Designing a minibinder against YfiT

The target is the metal-dependent hydrolase YfiT.

Target sequence: MLKNQFPIGKFQKPDRYSVEDLNTWIDAIEELPDILTTLTTNASAEERHAIYREGSFDVQTLIHHIADSHMHGFIRTKQTLTEDHPFVTSFLQDAWAEAPDNQAPLEYSLELIDGMHKRWAILLRDLPIEAFDRTFYHPEEGEGRLADLVAKMAWHGNHHLEHIKLALKEIEES

Starting binder sequence: QLTFEELFEEFLRDPEQRRAFASLKYEEREQARRYLSTIPDPEERRAKARSFAEHAVRRLRSQEERRAR

Folding the sequences together gives this model.
């Protein structure tokens, strides 16, 4: 019933985490841009406007949404490392998805994601383990550790990657 | 609509908490006010307000420790 909405389940904040957990999450962040590009750069107009369930974002909007959401994630990462317990900003994701730049070719957001995730992975891999316990405050989600943010962004990228795969599968099978 | 002061009334009795809240930027206060205003259950709203208040104090203490060095 929720399979298409949550194809890999809802995000669950980790209780404890290891260096291996961190490496897994950072690997997911680093690998995502190439996977997205491989899936979508040659997509037809029909494929770019495919949806994964009734009322969902289409493939193009999903790519732009990943870029928008992960810009916030990257900024929050740097805020958490450079400020003392910062209060981070939420954003209105539906309003962002409705802005006129969402009509742009998805390739612009693929380029944004690629550059951003490369820098993000370099930054995260250079940190001492204790840096991942630094905290921030999200207005709706409350207090989080940098480790929680990294885990969430790894999940979020994979979550929407699966939505894109589902949308493309629907076109292939029709 | 509840004001920030109404949402945080019980925390304003603590001098350290008042100092922490005084350090908040407008947008930090407003985001908390808007979110807490969406929570109809008073117990849930109070728990979320406490979480925000505690984080603000943690930030204040960290900033004061840095200045003292």
């Amino acid at each position: 019933m929720l399979k298409n909405q949550f194809p890999i389940g809802k995000f669950q904040k980790p209780d404890r985490y290891s260096v291996e957990d961190l490496n897994t999450w950072i690997d997911a962040i680093e690998e995502l841009p190439d996977i997205l590009t491989t899936l979508t750069t040659n997509a037809s107009a029909e494929e770019r406007h495919a949806i994964y369930r009734e009322g969902s974002f289409d493939v193009q909007t999903l790519i732009h949404h990943i870029a928008d959401s992960h810009m916030h994630g990257f900024i929050r990462t740097k805020q958490t490392l450079t400020e003392d317990h910062p209060f981070v900003t939420s954003f209105l994701q539906d309003a962002w998805a409705e802005a006129p730049d969402n009509q742009a070719p998805l390739e612009y957001s693929l380029e944004l994601i690629d550059g951003m995730h490369k820098r993000w992975a370099i930054l995260l891999r250079d940190l001492p383990i204790e840096a991942f316990d630094r905290t921030f405050y999200h207005p709706e989600e409350g207090e989080g550790r940098l480790a929680d943010l990294v885990a969430k962004m790894a999940w979020h990228g994979n979550h929407h990657l699966e939505h894109i795969k589902l949308a493309l599968k629907e076109i292939e099978e029709s | 609509q509840l004001t920030f002061e109404e949402l945080f009334e019980e925390f304003l009795r603590d001098p350290e908490q008042r100092r922490a809240f005084a350090s908040l930027k407008y947008e930090e206060r407003e985001q908390a006010r808007r979110y807490l205003s969406t929570i109809p259950d008073p117990e849930e709203r109070r728990a979320k307000a406490r979480s925000f208040a505690e984080h603000a104090v943690r930030r204040l203490r960290s900033q004061e420790e840095r200045r003292a060095r």

All structures and outcomes here come from computed models of the complex and have not been measured.

1. Problem: What happens on swapping Phe52 to Asn in the binder's fourth helix? Solution: The calculation disfavors it. Phe52 lies against target Phe87 and Tyr137. Asn keeps the Tyr137 contacts, including a hydrogen bond from its own backbone, but loses Phe87. Binder Ala56 now touches that ring, apparently a poor substitute for aromatic packing.

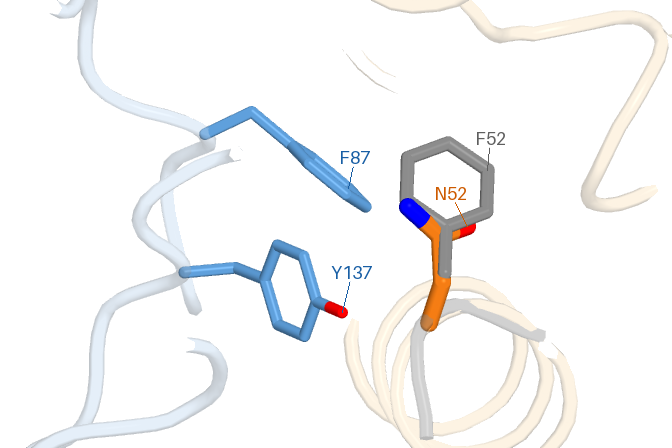
Phe52 (gray) to Asn (orange), with target Phe87 and Tyr137 in blue. These views use one predicted model apiece and draw its polar contacts as dashes; some don't hold up in repeat predictions, and the text doesn't count them.

2. Problem: How do Glu28 to Tyr and Gln31 to Thr fare in the binder's third helix? Solution: The model finds binding far less likely and cannot place the binder reliably. Glu28 normally touches target Phe87, while Gln31 meets target Thr89 and Pro139 and hydrogen-bonds to the Ser90 backbone. Thr may be too short for that bond, though either swap could be responsible.

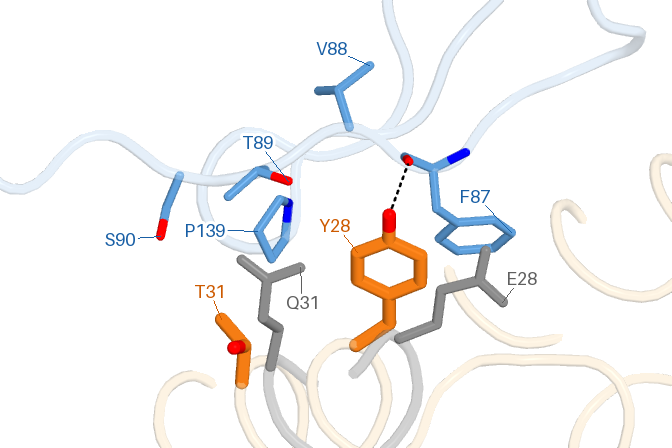
Glu28 to Tyr and Gln31 to Thr, with target Phe87, Thr89, Ser90 and Pro139.

3. Problem: What about Glu28 to Arg and Gln31 to Lys? Solution: This pair is strongly disfavored, with no dependable complex predicted. Two positive side chains may suit the uncharged target patch from Phe87 to Ser90 poorly, but their effects cannot be separated.

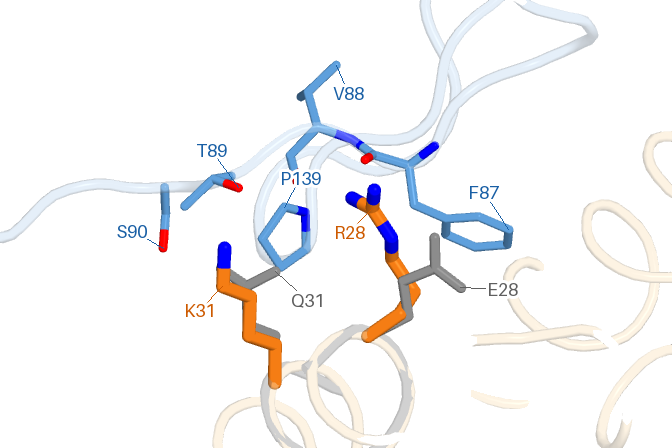
Glu28 to Arg and Gln31 to Lys, overlaid on the earlier pose, with target Phe87, Thr89, Ser90 and Pro139.

4. Problem: What does a larger ring, Phe52 to Trp, do? Solution: By the model, the variant is less likely to bind. Trp keeps the contacts with target Phe87 and Tyr137, but binder Gln31 loses target Thr89 and its bond to the Ser90 backbone. The extra bulk may disturb the neighboring fit.

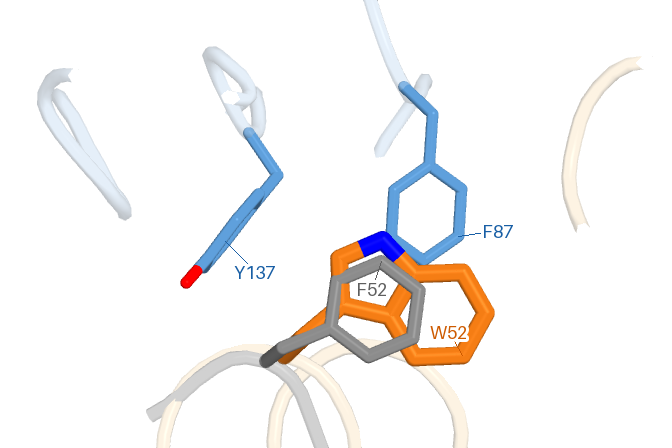
Phe52 to Trp, with target Phe87 and Tyr137.

5. Problem: What follows from Leu24 to Gly in a binder loop? Solution: Predicted binding becomes much less likely, and the binder's position is uncertain. Leu24 rests against target Phe87. Gly removes that hydrophobic side chain and may also loosen the loop.

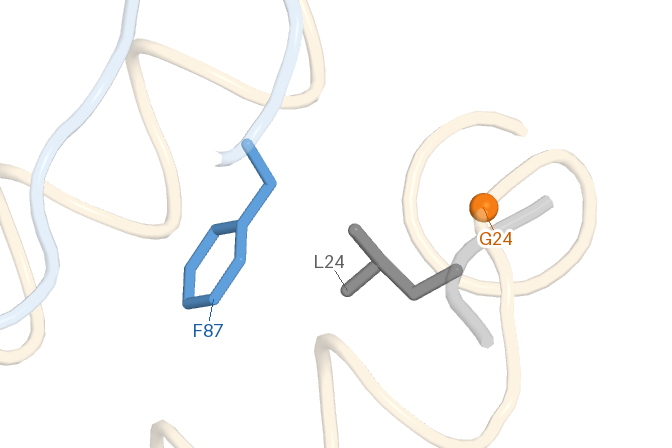
Leu24 to Gly, with target Phe87.

6. Problem: How does Tyr35 to Phe fare in the third helix? Solution: The calculation favors it, making this the best design so far. Both rings lie against target Pro139 and Glu140, so the contacts do not explain the gain. Perhaps the hydroxyl gives up water without finding a good partner.

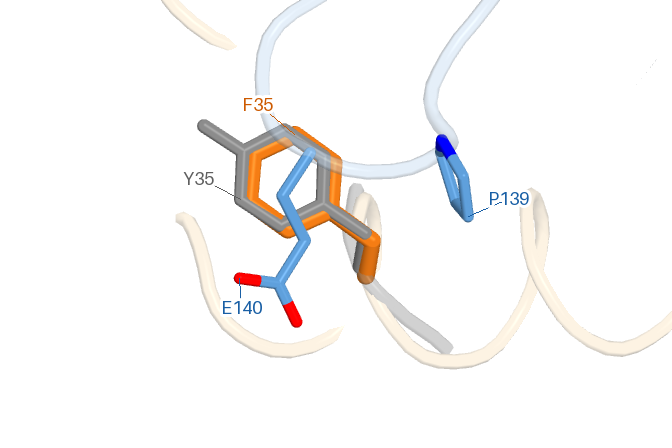
Tyr35 to Phe, with target Pro139 and Glu140.

7. Problem: With Phe35 carried forward, what does Ser62 to Gly do in the fourth helix? Solution: It makes binding less likely in the model. Ser62 sits against target Asp84, which Gly hardly reaches, and binder Gln31 loses its hydrogen bonds to target Ser90. Glycine's flexibility may unsettle the helix and shift the interface.

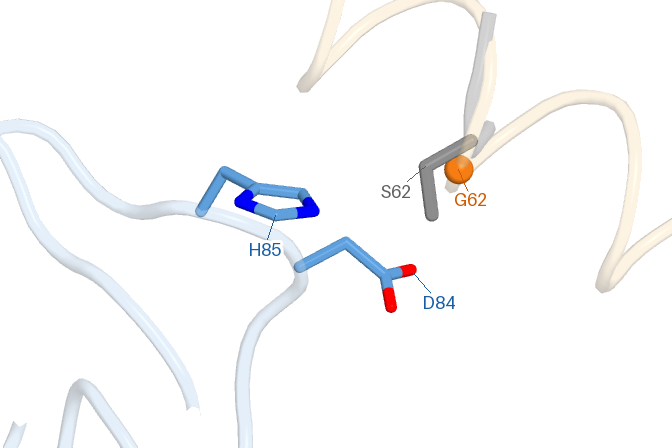
Ser62 to Gly, with target Asp84 and His85.

8. Problem: What comes of Glu28 to Asp in the third helix with Glu65 to Ala in the fourth? Solution: The variant is more likely to bind, by the model, and both swaps are kept. Asp28 touches target Phe87 as Glu did, and position 65 has no lasting target contact either way. The contacts reveal neither the reason nor which swap matters.

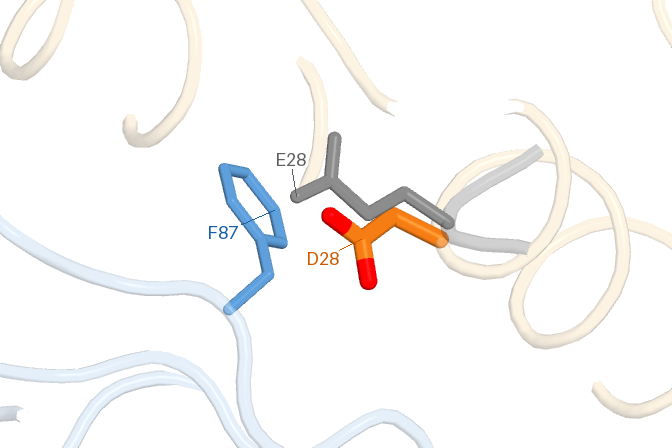
Glu28 to Asp, with target Phe87.

9. Problem: What about Arg58 to Lys in the fourth helix? Solution: This swap is favored and joins the best design so far. Both residues lean on target His85 and form a salt bridge with Glu143. Lysine's smaller charged group may fit more easily, though the contacts show no difference.

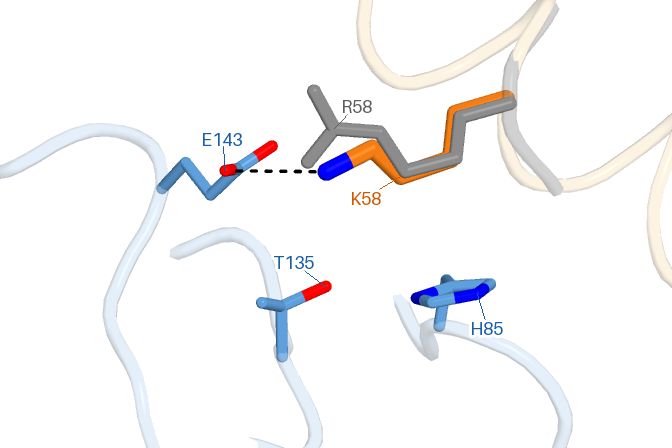
Arg58 to Lys, with target His85, Thr135 and Glu143.

10. Problem: How do Ser62 to Asn and Gln63 to His fare further along that helix? Solution: The calculation strongly disfavors them. Asn62 gains a hydrogen bond to target Asp84 and closer contact with Asp84 and His85. However, His63 only grazes Asp84, where Gln sat snugly, and binder Ala56 loses target Phe87. An added hydrogen bond need not improve the whole interface.

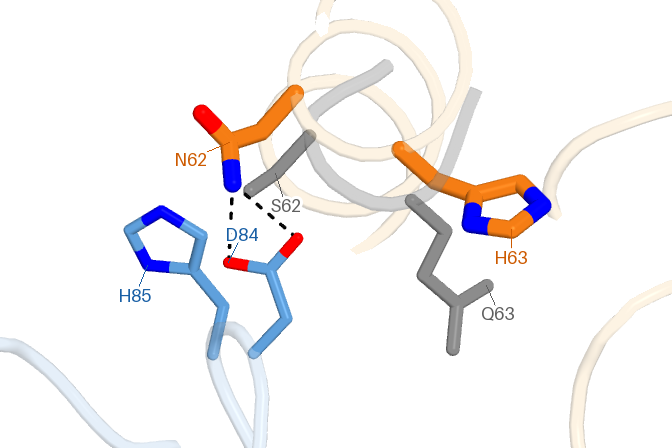
Ser62 to Asn and Gln63 to His, with target Asp84 and His85.

11. Problem: What do Gln17 to Met and Phe21 to Leu do in the binder's second helix? Solution: The prediction is essentially unchanged, and neither swap is kept. These positions make no consistent target contact before or after, which probably explains the tolerance.

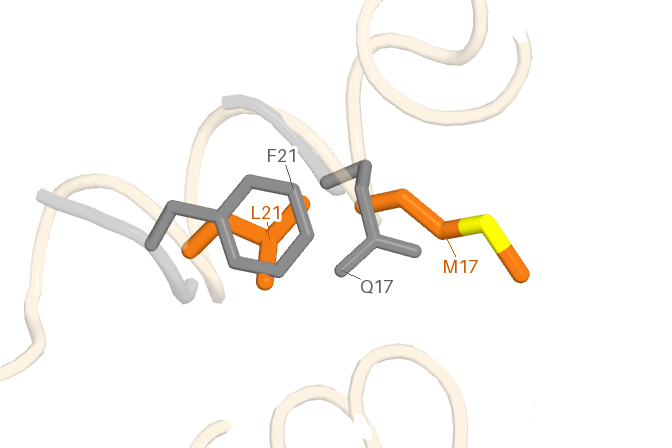
Gln17 to Met and Phe21 to Leu, with no target residue close enough to draw.

12. Problem: What happens with Leu24 to Arg and Phe52 to Gln together? Solution: Binding is far less likely by the model, which finds no convincing arrangement. Both original residues contact target Phe87, so polar replacements plausibly strip away its hydrophobic cover. Their separate shares are unknown.

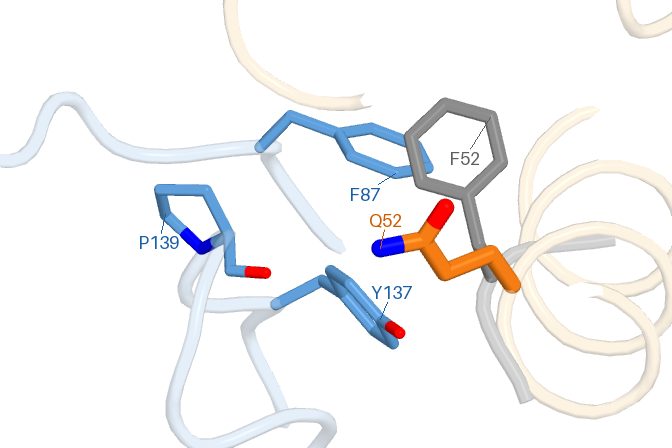
Phe52 to Gln, overlaid on the earlier pose, with target Phe87, Tyr137 and Pro139.

13. Problem: How do Phe52 to Asp and Arg66 to Leu fare in the fourth helix? Solution: They are heavily disfavored. Asp52 hydrogen-bonds to target Tyr137 but loses the aromatic packing, and Leu66 gives up the salt bridge to target Asp84. Binder Phe35 also loses target Pro139, and binder His55 loses target Thr135 and Phe136. New contacts from binder Lys48 to target Tyr137, Pro139 and Glu140 apparently cannot compensate.

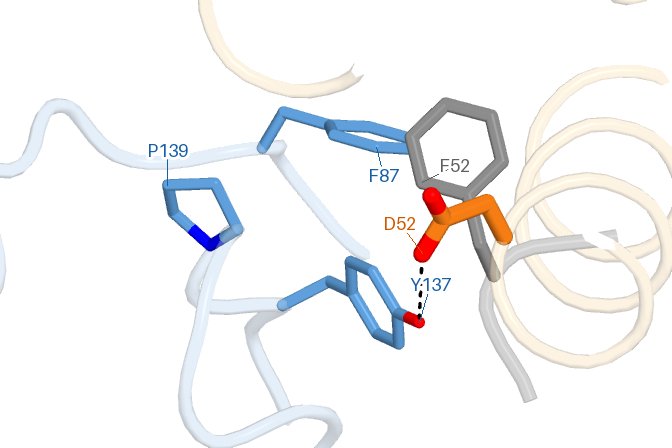
Phe52 to Asp, with target Phe87, Tyr137 and Pro139.

14. Problem: What does Arg13 to Lys do in the binder's first helix? Solution: The model finds binding about equally likely, so Arg stays. The swap preserves charge, and neither side chain steadily engages the target.

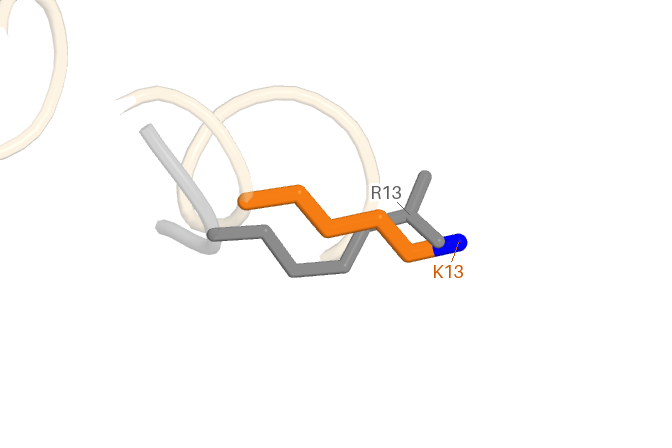
Arg13 to Lys, with no target residue close enough to draw.

15. Problem: What about Phe35 to Glu in the third helix with Ala56 to Arg in the fourth? Solution: The calculation strongly disfavors the pair and yields no trustworthy placement. Glu would replace the ring against target Pro139 and bring negative charge near Glu140, while Arg might crowd target Phe87, which Ala56 touches. Either could explain the loss.

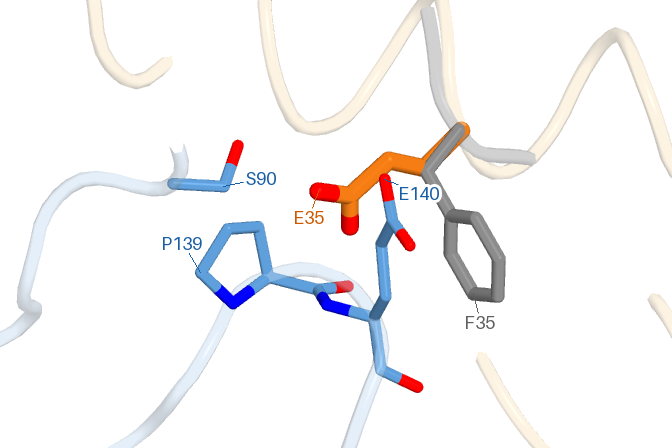
Phe35 to Glu, overlaid on the earlier pose, with target Ser90, Pro139 and Glu140.

16. Problem: What follows from Phe52 to Tyr with Lys58 to Arg? Solution: This variant is much less likely to bind, by the model. Tyr retains target Phe87 and Tyr137, and Arg retains target His85 and Glu143, so the contacts offer no explanation. Arg58 undoes an earlier gain, and the size of the drop hints that the added hydroxyl also costs something.

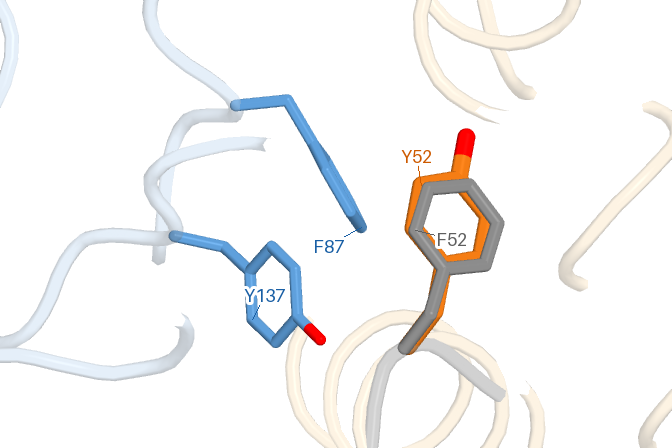
Phe52 to Tyr, with target Phe87 and Tyr137.

17. Problem: How does Lys48 to Asn fare alongside Lys58 to Arg in the fourth helix? Solution: The combination is disfavored. Lys48 brushes target Tyr137 and Glu140, whereas Asn brushes only Tyr137. Position 58 keeps its partners, but binder Ala56 loses target Phe87. The return to Arg58 may alone account for the result.

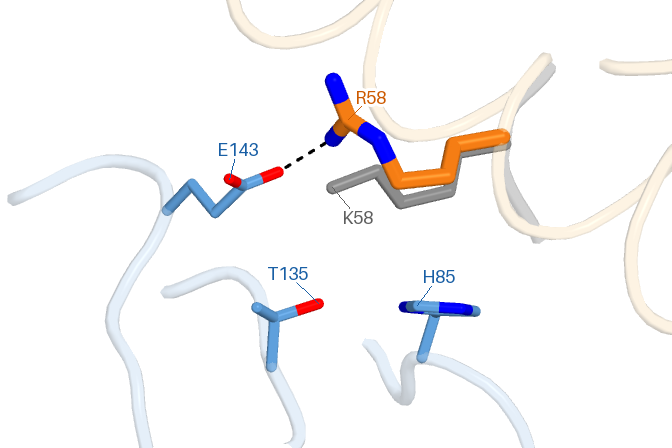
Lys58 to Arg, with target His85, Thr135 and Glu143.

18. Problem: What does Arg59 to Asp do in the same helix? Solution: Modelled binding becomes far less likely, with no well-defined complex. Arg59 lies along target His85 and Phe87. Asp is probably too short to do so, and target Asp84 nearby may repel it.

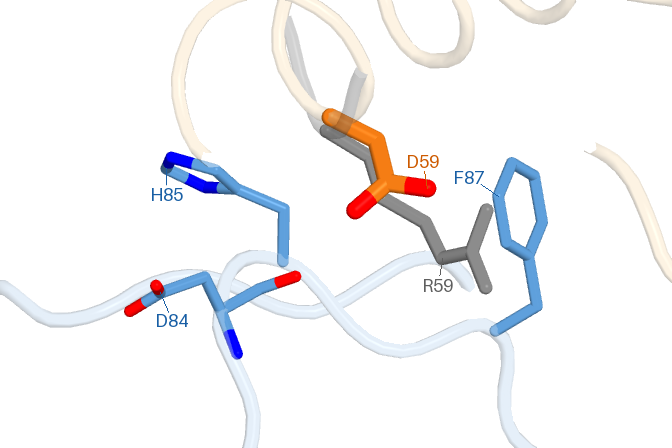
Arg59 to Asp, with target Asp84, His85 and Phe87.

The best design overall carries Tyr35 to Phe, Glu28 to Asp, Glu65 to Ala and Arg58 to Lys. The calculation strongly favors it over the start and predicts its interface with confidence.

Final binder sequence: QLTFEELFEEFLRDPEQRRAFASLKYEDREQARRFLSTIPDPEERRAKARSFAEHAVKRLRSQEARRAR

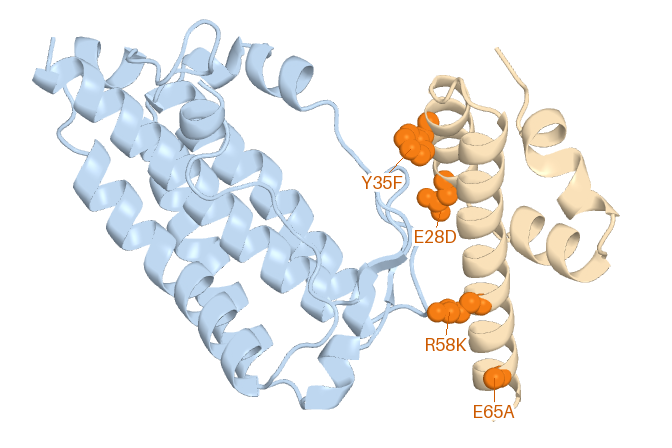
The final complex, with the target pale blue, the binder pale orange and side chains that differ from the start as orange spheres.

The predictions favor a binder that surrounds target Phe87, here with Leu24, Asp28, Phe52, His55, Ala56 and Arg59. Single swaps support hydrophobic Leu at 24, long, positive Arg at 59, and Phe at 52, where it also meets target Tyr137 and outperforms both Asn and Trp. Against target Pro139 and Glu140, binder position 35 does better with Phe than Tyr.

Polar contacts complete the modelled interface. Binder Gln31 hydrogen-bonds to target Val88 and Ser90. Binder Ser51 bonds to target Tyr137, and binder His55 to target His85 and Glu143, although no variant tests these two positions. Salt bridges join binder Lys58, preferred over Arg, to target Glu143, and binder Arg66 to target Asp84.

The predictions argue against Gly at binder positions 24 or 62, Asp at 59, and replacing Phe52. Paired swaps also suggest caution about replacing Gln31, changing Ser62 and Gln63 together, or putting charge at 35 and 56. The swaps tried away from the interface at 13, 17 and 21 make little predicted difference.